The binder in this study covers a patch of the arginine repressor from Gammaproteobacteria, a surface formed by two helical stretches and the loops beside them. Oily side chains lie there among polar and charged ones, and the 63-residue minibinder lays two helices across them.

The target sequence: MTQAKLLAAFKALLKEERYGSQGEIVEALKQQGFSNVSQSKVSRMLSKHGAVRTRNAKQEMVYCLPAEISVPSAKAPLNQLVLDIQHNDVMVIIRTSPGAAQLIARLLDSVGKKEGVLGTIAGDDTIFIAPLKVSEIDFTLEKVKSLFEAHSVVPDNAE

The starting binder: SNMTAEEAAYEILALGKRMADLHRLIKEAAGRDPAAERRYKREYAESDREGLVLVDILIELIQ

Predicted structure:
Amino acid sequence: MTQAKLLAAFKALLKEERYGSQGEIVEALKQQGFSNVSQSKVSRMLSKHGAVRTRNAKQEMVYCLPAEISVPSAKAPLNQLVLDIQHNDVMVIIRTSPGAAQLIARLLDSVGKKEGVLGTIAGDDTIFIAPLKVSEIDFTLEKVKSLFEAHSVVPDNAE
Amino acid sequence: SNMTAEEAAYEILALGKRMADLHRLIKEAAGRDPAAERRYKREYAESDREGLVLVDILIELIQ
């Protein structure tokens, strides 16, 4: 049993967005055969990989990995091409440096569906993003912003 | 290649900065220097194609 297999299993669990406590993650990993995993190991993996607490579709607070750009060091360069991200209650709009809109939109079309992105249209310096649900546009905006922002794990189990 | 996601992202940034420069240079050459305008437009198109390849590489590296 290797560290690479453990990391892959851990990431797969967080993508399910069903586990609200570190203990639940430990037990799920043990059921997959990682019998030596501890809560302290899970806590370190959560911190190292930028996991956050979020509300899933059932309105439960669960652990997840931010957006599919899961390598935080890759977000900073991409953010430099993004000048602004806003919404008008119907669509999310990204302004980019000239020429970058097509590049950013291609990335969004690949990784953004789980983040509430139905589709995109890009010009030279502007991207229009159609949300899956207009009523959830604030949520879609925050998810799109997080694709380009680095952030740290926030402890969530204080008493 | 053996490019990391971080390296791909920085190369995408460099191409984006170059395309912004080329956008300005194309505007400056327009109506004044047709040979330079054509050259800059060609380089812009090449940079765009390179950028799309790098984005596809990045997508594979982060999945």
């Amino acid at each position: 049993m290797t560290q690479a297999k453990l990391l892959a299993a851990f990431k797969a669990l967080l993508k399910e967005e069903r586990y609200g406590s570190q203990g639940e993650i430990v037990e799920a990993l043990k059921q997959q055969g990682f019998s030596n995993v501890s809560q302290s190991k899970v806590s370190r993996m959560l911190s190292k990989h930028g996991a956050v607490r979020t509300r899933n579709a059932k309105q439960e607070m669960v652990y997840c990995l931010p957006a599919e750009i899961s390598v935080p060091s890759a977000k900073a360069p991409l953010n430099q091409l993004v000048l602004d991200i806003q919404h008008n209650d119907v669509m999310v709009i990204i302004r980019t440096s000239p020429g970058a809109a097509q590049l950013i939109a291609r990335l969004l079309d690949s990784v953004g569906k789980k983040e509430g992105v139905l589709g995109t249209i890009a010009g030279d310096d502007t991207i229009f993003i159609a949300p899956l649900k207009v009523s959830e546009i604030d949520f879609t905006l925050e998810k799109v912003k997080s694709l380009f922002e680095a952030h740290s794990v926030v402890p969530d189990n204080a008493e | 290649s053996n490019m990391t996601a971080e390296e791909a992202a920085y190369e995408i940034l460099a191409l984006g900065k170059r395309m912004a420069d080329l956008h300005r240079l194309i505007k400056e050459a327009a109506g004044r220097d047709p040979a330079a305008e054509r050259r800059y437009k060609r380089e812009y198109a090449e940079s765009d194609r390179e950028g799309l390849v790098l984005v596809d590489i990045l997508i594979e590296l982060i999945q």

Every structure and outcome here is computed, and none has been measured in a lab. Each variant is compared with the baseline, the best design up to that point. Changes are always in the binder, and residues numbered above 63 always belong to the target.

## Variant 1: A20M + V55I + I62K

In the binder's first helix, Ala20 grazes the target's Pro98. In the second, Val55 sits against Leu103, Arg106 and Leu107, and Ile62 against Ile69.

Predicted binding is sharply reduced, and the variant has no reliable placement on the target. Extra bulk at 20 or 55 could crowd the interface, or lysine may be a poor partner for oily Ile69.

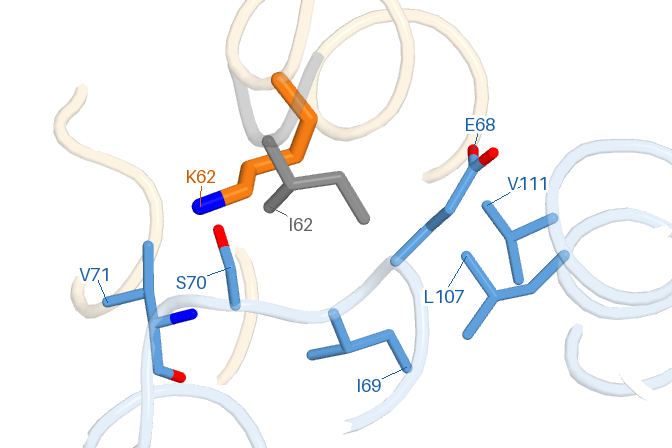
I62K near the target's Ile69 and Val71, with the old side chain in gray, the new one in orange and target residues in blue. Here and below, any dashes link polar atoms that lie close in one sampled model; the text goes by what most predictions agree on, which may be fewer bonds.

## Variant 2: E6L + V55Q + L58V

The binder's Glu6 rests on Ser73, Val55 lies over Leu103, Arg106 and Leu107, and Leu58 touches Leu78.

This is a far poorer predicted binder, with no trustworthy structure to inspect. A polar glutamine between two target leucines is a plausible culprit, as is the shorter reach of Val58.

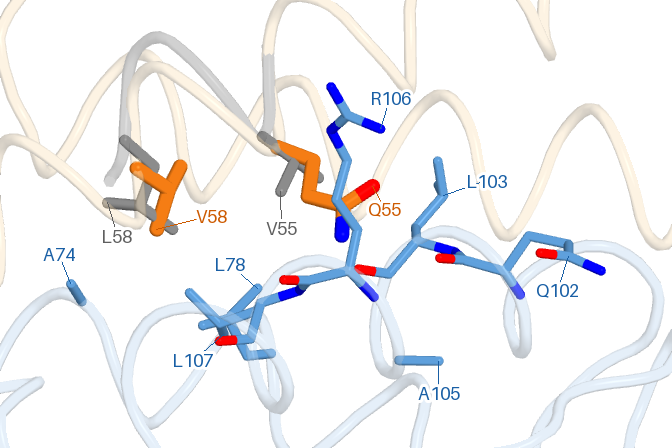
V55Q + L58V with the target's Leu78, Leu103, Arg106 and Leu107.

## Variant 3: I12L + D56P + I59Q

Ile12 of the binder contacts Leu78, Asp56 forms a salt bridge with Arg106, and Ile59 leans on Leu107 and Ser110.

The trio is predicted to destabilize the complex and leaves the binding geometry uncertain. Proline cannot keep the salt bridge and tends to break helices, while Gln59 brings a polar group toward a leucine. Either could account for the loss.

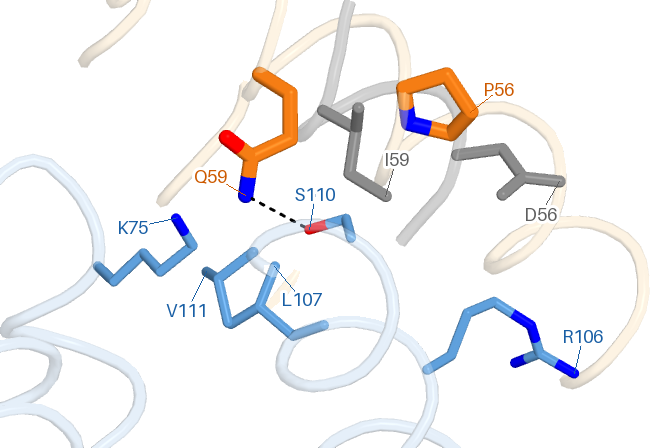
D56P + I59Q beside the target's Arg106, Leu107 and Ser110.

## Variant 4: E6K + K17E + I59V

Two changes reverse charges on the first helix, where Glu6 meets Ser73 and Lys17 brushes Gln80 and Leu81. The third trims Ile59, the partner of Leu107 and Ser110.

Predicted binding falls steeply, and no dependable arrangement emerges. Valine may cover Leu107 less fully, but its effect cannot be separated from the charge swaps.

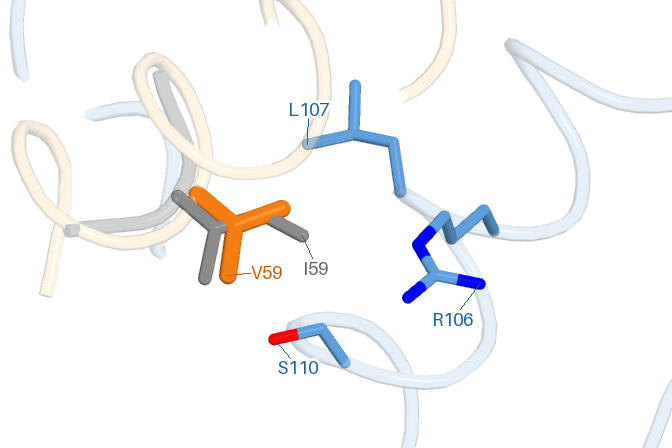
I59V alongside the target's Arg106, Leu107 and Ser110.

## Variant 5: Y10E + L58F

The binder's Tyr10 lies against Pro77, and Leu58 against neighboring Leu78.

The result is a poorer predicted binder whose position on the target is unresolved. A charged glutamate may be unwelcome beside the proline, or the rigid phenylalanine ring may not fit where leucine does. The starting design remains the baseline.

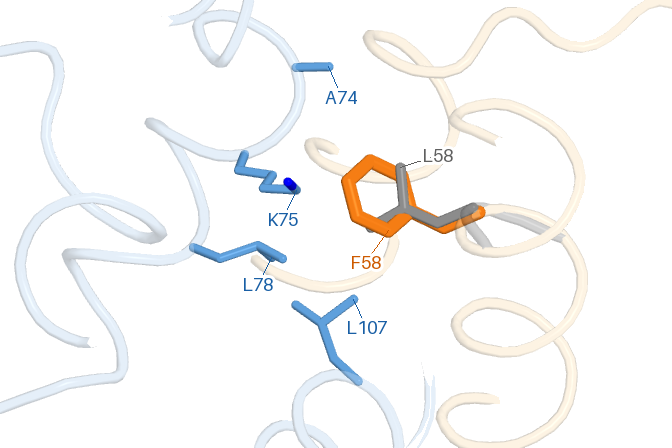
L58F near the target's Ala74, Leu78 and Leu107.

## Variant 6: E6L + Y44K

Glu6, early in the first helix, touches Ser73. Tyr44, on the second, makes a hydrogen bond to the target's Asp124.

Together these changes are predicted to stabilize the complex. Leu6 settles on Pro77, Lys44 forms a salt bridge with Asp124, and the binder's Met19 picks up Leu103. Both swaps make chemical sense, pairing an oily side chain with a proline ring and a positive charge with a negative one. E6L also appears in variant 2, so it is not enough to ensure a gain. Both changes enter the baseline.

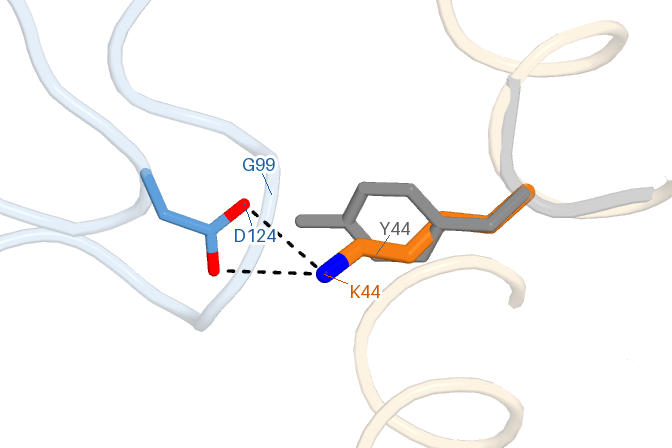
Y44K with the target's Gly99 and Asp124.

## Variant 7: A9L + I62V

In the new baseline, the binder's small Ala9 sits against Pro77, and Ile62 now touches Lys75.

Predicted binding is greatly reduced, with no credible docked structure. Alanine makes contact only at close range, so leucine may lack room here, though shortening Ile62 could also contribute.

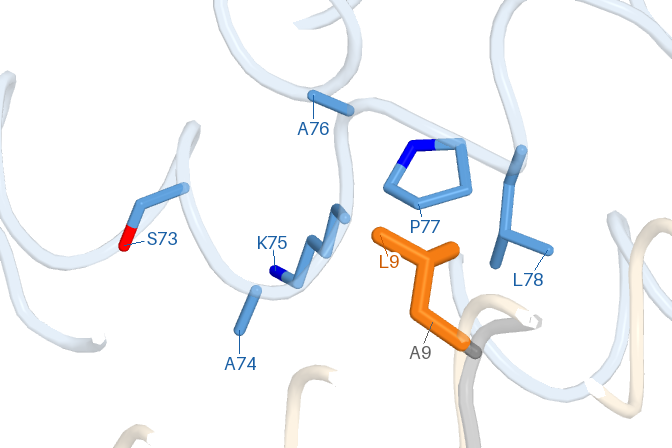
A9L beside the target's Ala74, Pro77 and Leu78.

## Variant 8: A9W + L58V

Ala9, the binder's contact with Pro77, becomes tryptophan. Leu58, which only skims Ala74 and Leu78, becomes valine.

The pair is predicted to destabilize the complex severely, and again the placement is unreliable. The largest amino acid probably overfills the space at position 9, although valine, a weaker helix former than leucine, may share the blame.

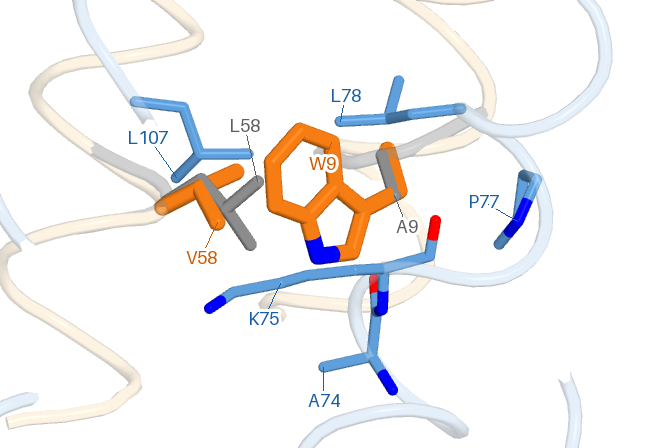
A9W + L58V around the target's Ala74, Pro77 and Leu78.

## Variant 9: Y10N + D21E + D48Q

The binder's Tyr10 rests on Pro77, and Asp21 has no lasting contact with the target. Asp48 lies just within reach of Gly99, Gln102 and Leu103.

This variant is a much better predicted binder. Gln48 hydrogen-bonds to the backbone of Gly99 and nestles against Gln102. Asn10 keeps the Pro77 contact, Glu21 still has no steady partner, and Met19 loses Leu103.

D48Q is the likeliest source of the gain, since a longer, neutral amide can reach the backbone and also removes a negative charge near the target's Asp124. It is not tested alone, however. All three changes are carried forward.

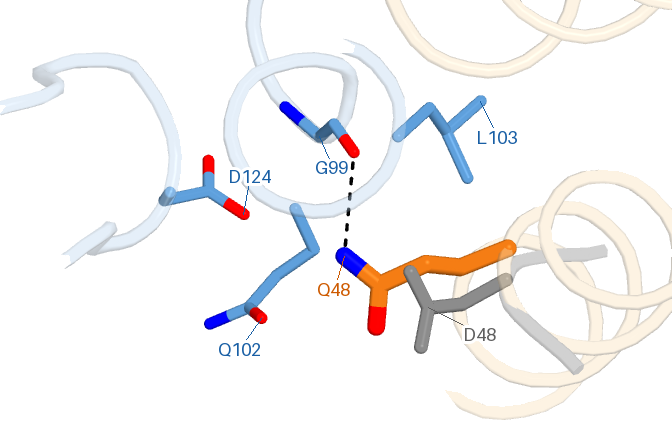
D48Q among the target's Gly99, Gln102, Leu103 and Asp124.

## Variant 10: L13M + K44M

Leu13 of the binder spans Pro77, Gln80 and Leu81, while Lys44 pairs with Asp124.

Predicted binding drops heavily. Met13 keeps Pro77 and Gln80 but misses Leu81, Met44 finds no steady partner, and Gln48 loses its contact with Gln102. Methionine has much of lysine's length but no charge, so the missing salt bridge probably matters, along with the thinner cover on Leu81.

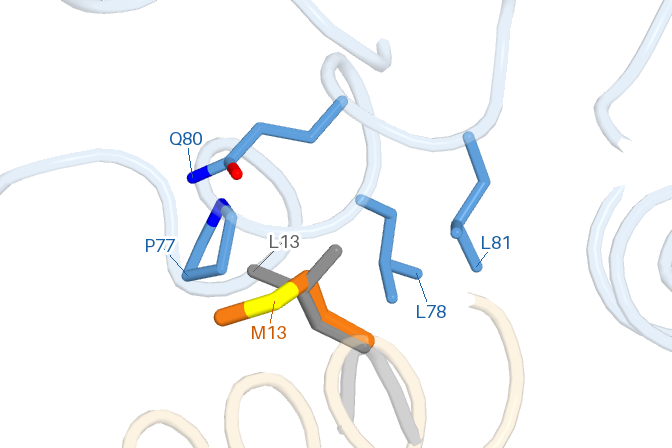
L13M with the target's Pro77, Gln80 and Leu81.

## Variant 11: L52A + L58Q

On the second helix, Leu52 covers Gln102, Leu103 and Arg106. Leu58 lightly touches Ala74, Leu78 and Leu107.

The changes are predicted to destabilize the complex strongly. Ala52 reaches only Arg106, and two other contacts disappear: Gln48 with Gln102, and Ile59 with Arg106. Gln58 gains a hydrogen bond to the backbone of Ala74, which apparently cannot make up for the lost packing.

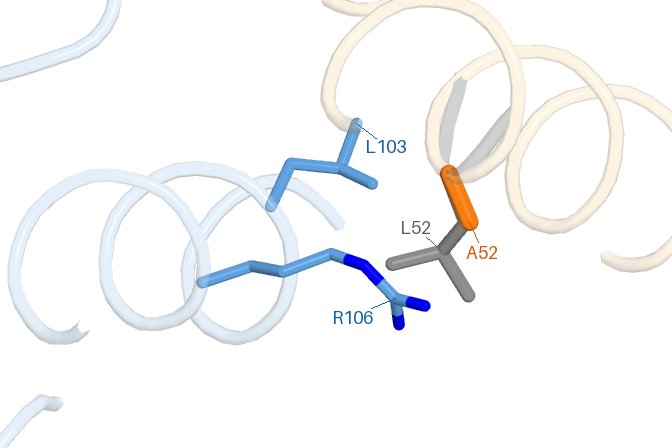
L52A opposite the target's Leu103 and Arg106.

## Variant 12: G16A + L58V

The binder's Gly16 is barely in contact with Leu81, and Leu58 sits at the fringe of Ala74, Leu78 and Leu107.

This is a poorer predicted binder. Ala16 now presses on Leu81, but Leu13 loses that same partner, and Val58 has no steady contact. Asn10 leaves Pro77, while Leu6 gains Ser73 and Ala9 gains Ala74. The added methyl group may nudge the first helix, trading contacts rather than adding them.

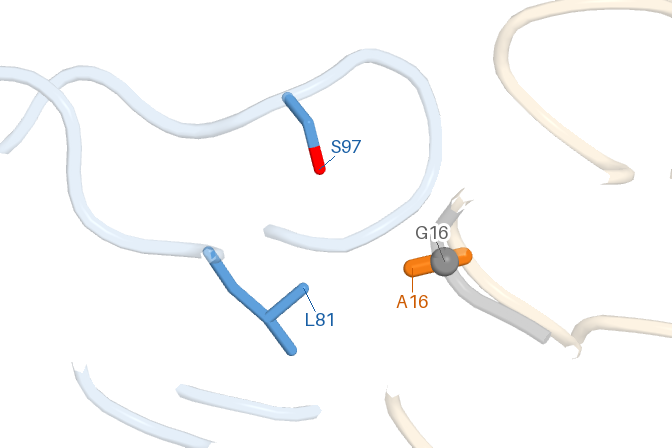
G16A next to the target's Leu81 and Ser97.

## Variant 13: N10H + L52S

Asn10 is one of the binder's contacts with Pro77, and Leu52 lies across Gln102, Leu103 and Arg106.

Predicted binding is reduced. His10 still meets Pro77, but Ser52 only grazes Leu103, and Ile59 loses Arg106. Position 52 is the stronger suspect, because a small polar side chain cannot supply leucine's broad nonpolar surface.

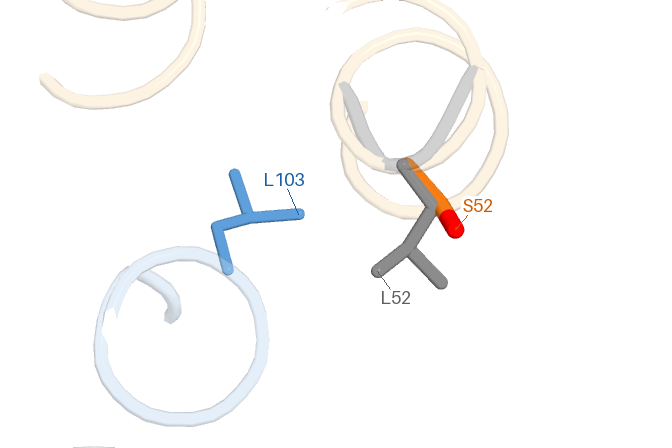
L52S facing the target's Leu103.

## Variant 14: A9L + A20E + L52E

The binder's Ala9 now fits against both Pro77 and Leu78, Ala20 skims Pro98, and Leu52 contacts Gln102, Leu103 and Arg106.

The variant is a far poorer predicted binder. Leu9 adds Ala74 and Leu58 gains Leu107, but Leu6 and Asn10 both come off Pro77. Glu20 barely reaches Ser97 and Pro98. Glu52 keeps only Leu103, forming no salt bridge with Arg106, and Gln48 loses Gln102. Bulk at 9 may displace its neighbors, while a charge at 52 probably suits Leu103 badly.

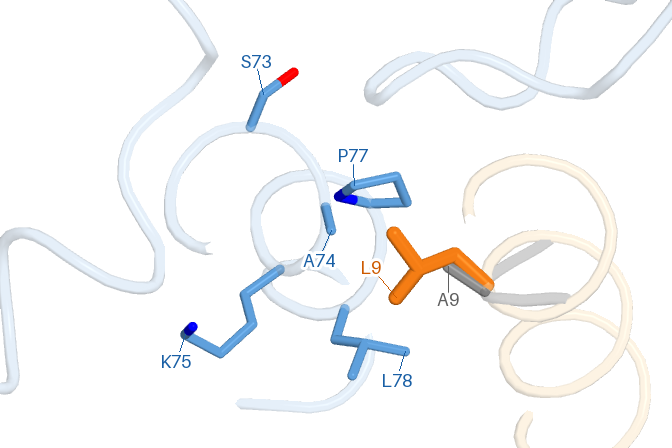
A9L against the target's Ala74, Pro77 and Leu78.

## Variant 15: A9G + K44V + D56E

Ala9 touches Pro77 and Leu78. Lys44 and Asp56 make the binder's two salt bridges, to Asp124 and Arg106 respectively.

The combination is predicted to destabilize the complex. Glu56 preserves its bridge, but Val44 has no steady partner and Gly9 makes only glancing contact. Gln48 also loses Gln102, and Leu52 loses Arg106. The missing charge at 44 and the missing methyl group at 9 are both plausible causes.

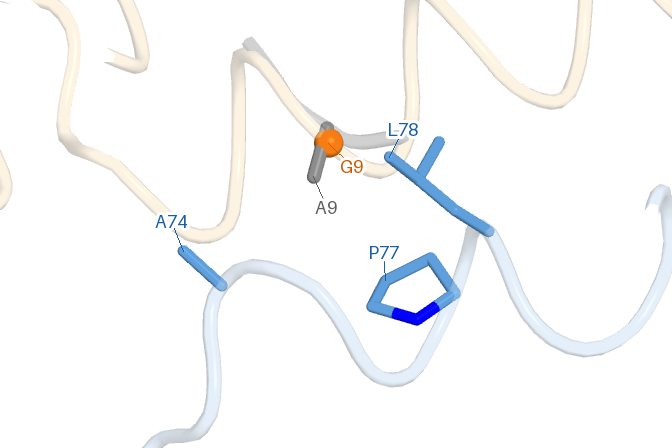
A9G near the target's Ala74, Pro77 and Leu78.

## Variant 16: N10Y + I12L + M19Y

All three changes fall on the first helix, where Asn10 touches Pro77, Ile12 touches Leu78 and Met19 touches Gly99.

Predicted binding is much reduced. The restored Tyr10 keeps Pro77, Leu12 adds Leu103, and Ala20 gains Pro98. Tyr19 lies on Pro98 and Gly99 and hydrogen-bonds to Asp124. Meanwhile, Lys44 loses its salt bridge, and Gln48 loses both Gly99 and Gln102. The tyrosine at 19 seems to compete for the same target residues, displacing more valuable interactions.

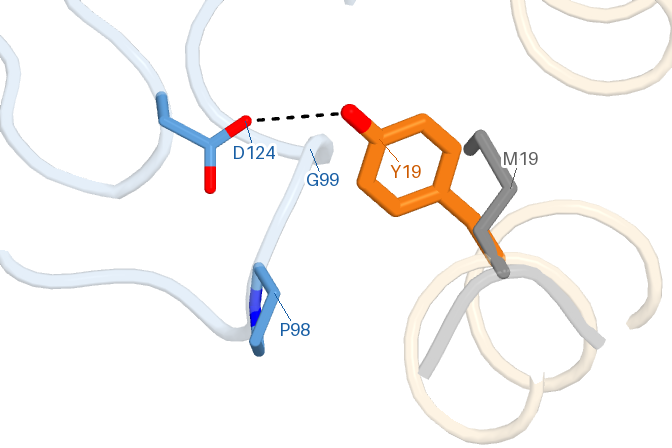
M19Y with the target's Pro98, Gly99 and Asp124.

## Variant 17: I12V + K17R + K44I

The binder's Ile12 rests on Leu78, Lys17 now hydrogen-bonds to Gln80, and Lys44 bridges to Asp124.

The outcome is a poorer predicted binder. Val12 and Arg17 retain their partners, but Ile44 has no steady contact and Gln48 slips off Gln102. The binder's His23 gains a hydrogen bond to Asp124, which appears to be an inadequate substitute for the salt bridge.

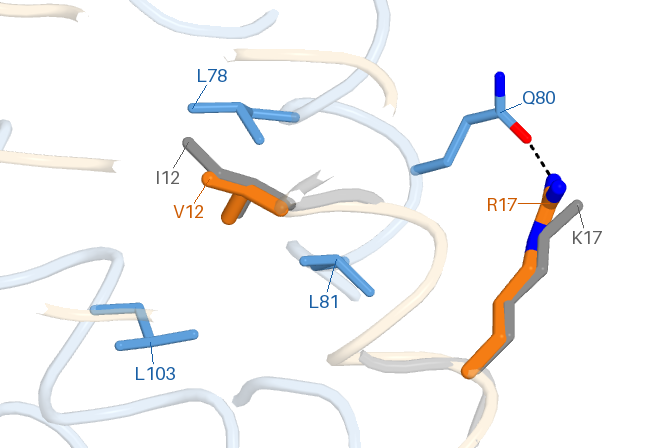
I12V + K17R beside the target's Leu78, Gln80 and Leu81.

## What the predictions favor

The best design is variant 9, which carries E6L + Y10N + D21E + Y44K + D48Q. It is a much better predicted binder than the starting design, and its interface is modelled with confidence.

Its sequence: SNMTALEAANEILALGKRMAELHRLIKEAAGRDPAAERRYKREKAESQREGLVLVDILIELIQ

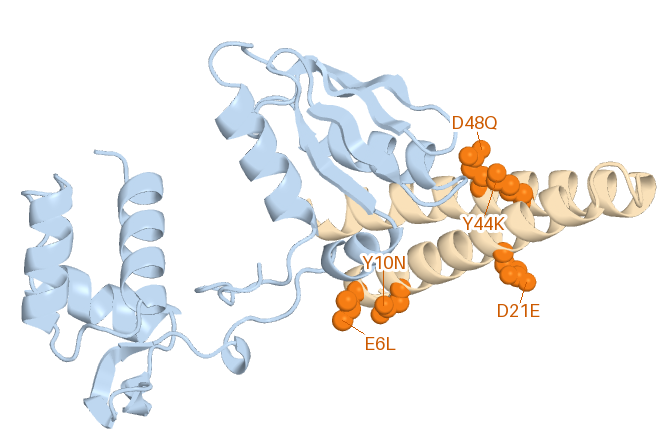
The whole final complex, with the target in pale blue, the binder in pale orange and the side chains that differ from the start as orange spheres.

Every variant combines several changes, so these preferences are inferred from patterns. Around the target's Pro77, Leu78 and Leu81, the predictions favor close nonpolar packing from the binder's Leu6, Ala9, Ile12 and Leu13, with Asn10 alongside and Lys17 bonding to Gln80. Alanine seems the right size at 9, since variants with glycine, leucine or tryptophan all fare worse.

Along the target's Leu103, Arg106 and Leu107, they favor the oily row of Leu52, Val55 and Ile59, with an acidic residue at 56 to pair with Arg106. Avoid small or polar replacements in that row, and proline within the helix. Leu58 is also worth keeping despite its light contacts, as every variant that replaces it loses ground.

At the target's Gly99, Gln102 and Asp124, the predictions favor precise polar partners: a neutral amide at binder position 48 and a positive charge at 44. Avoid nonpolar residues at 44 and a bulky ring at 19, where new contacts appear to come at the expense of those two anchors.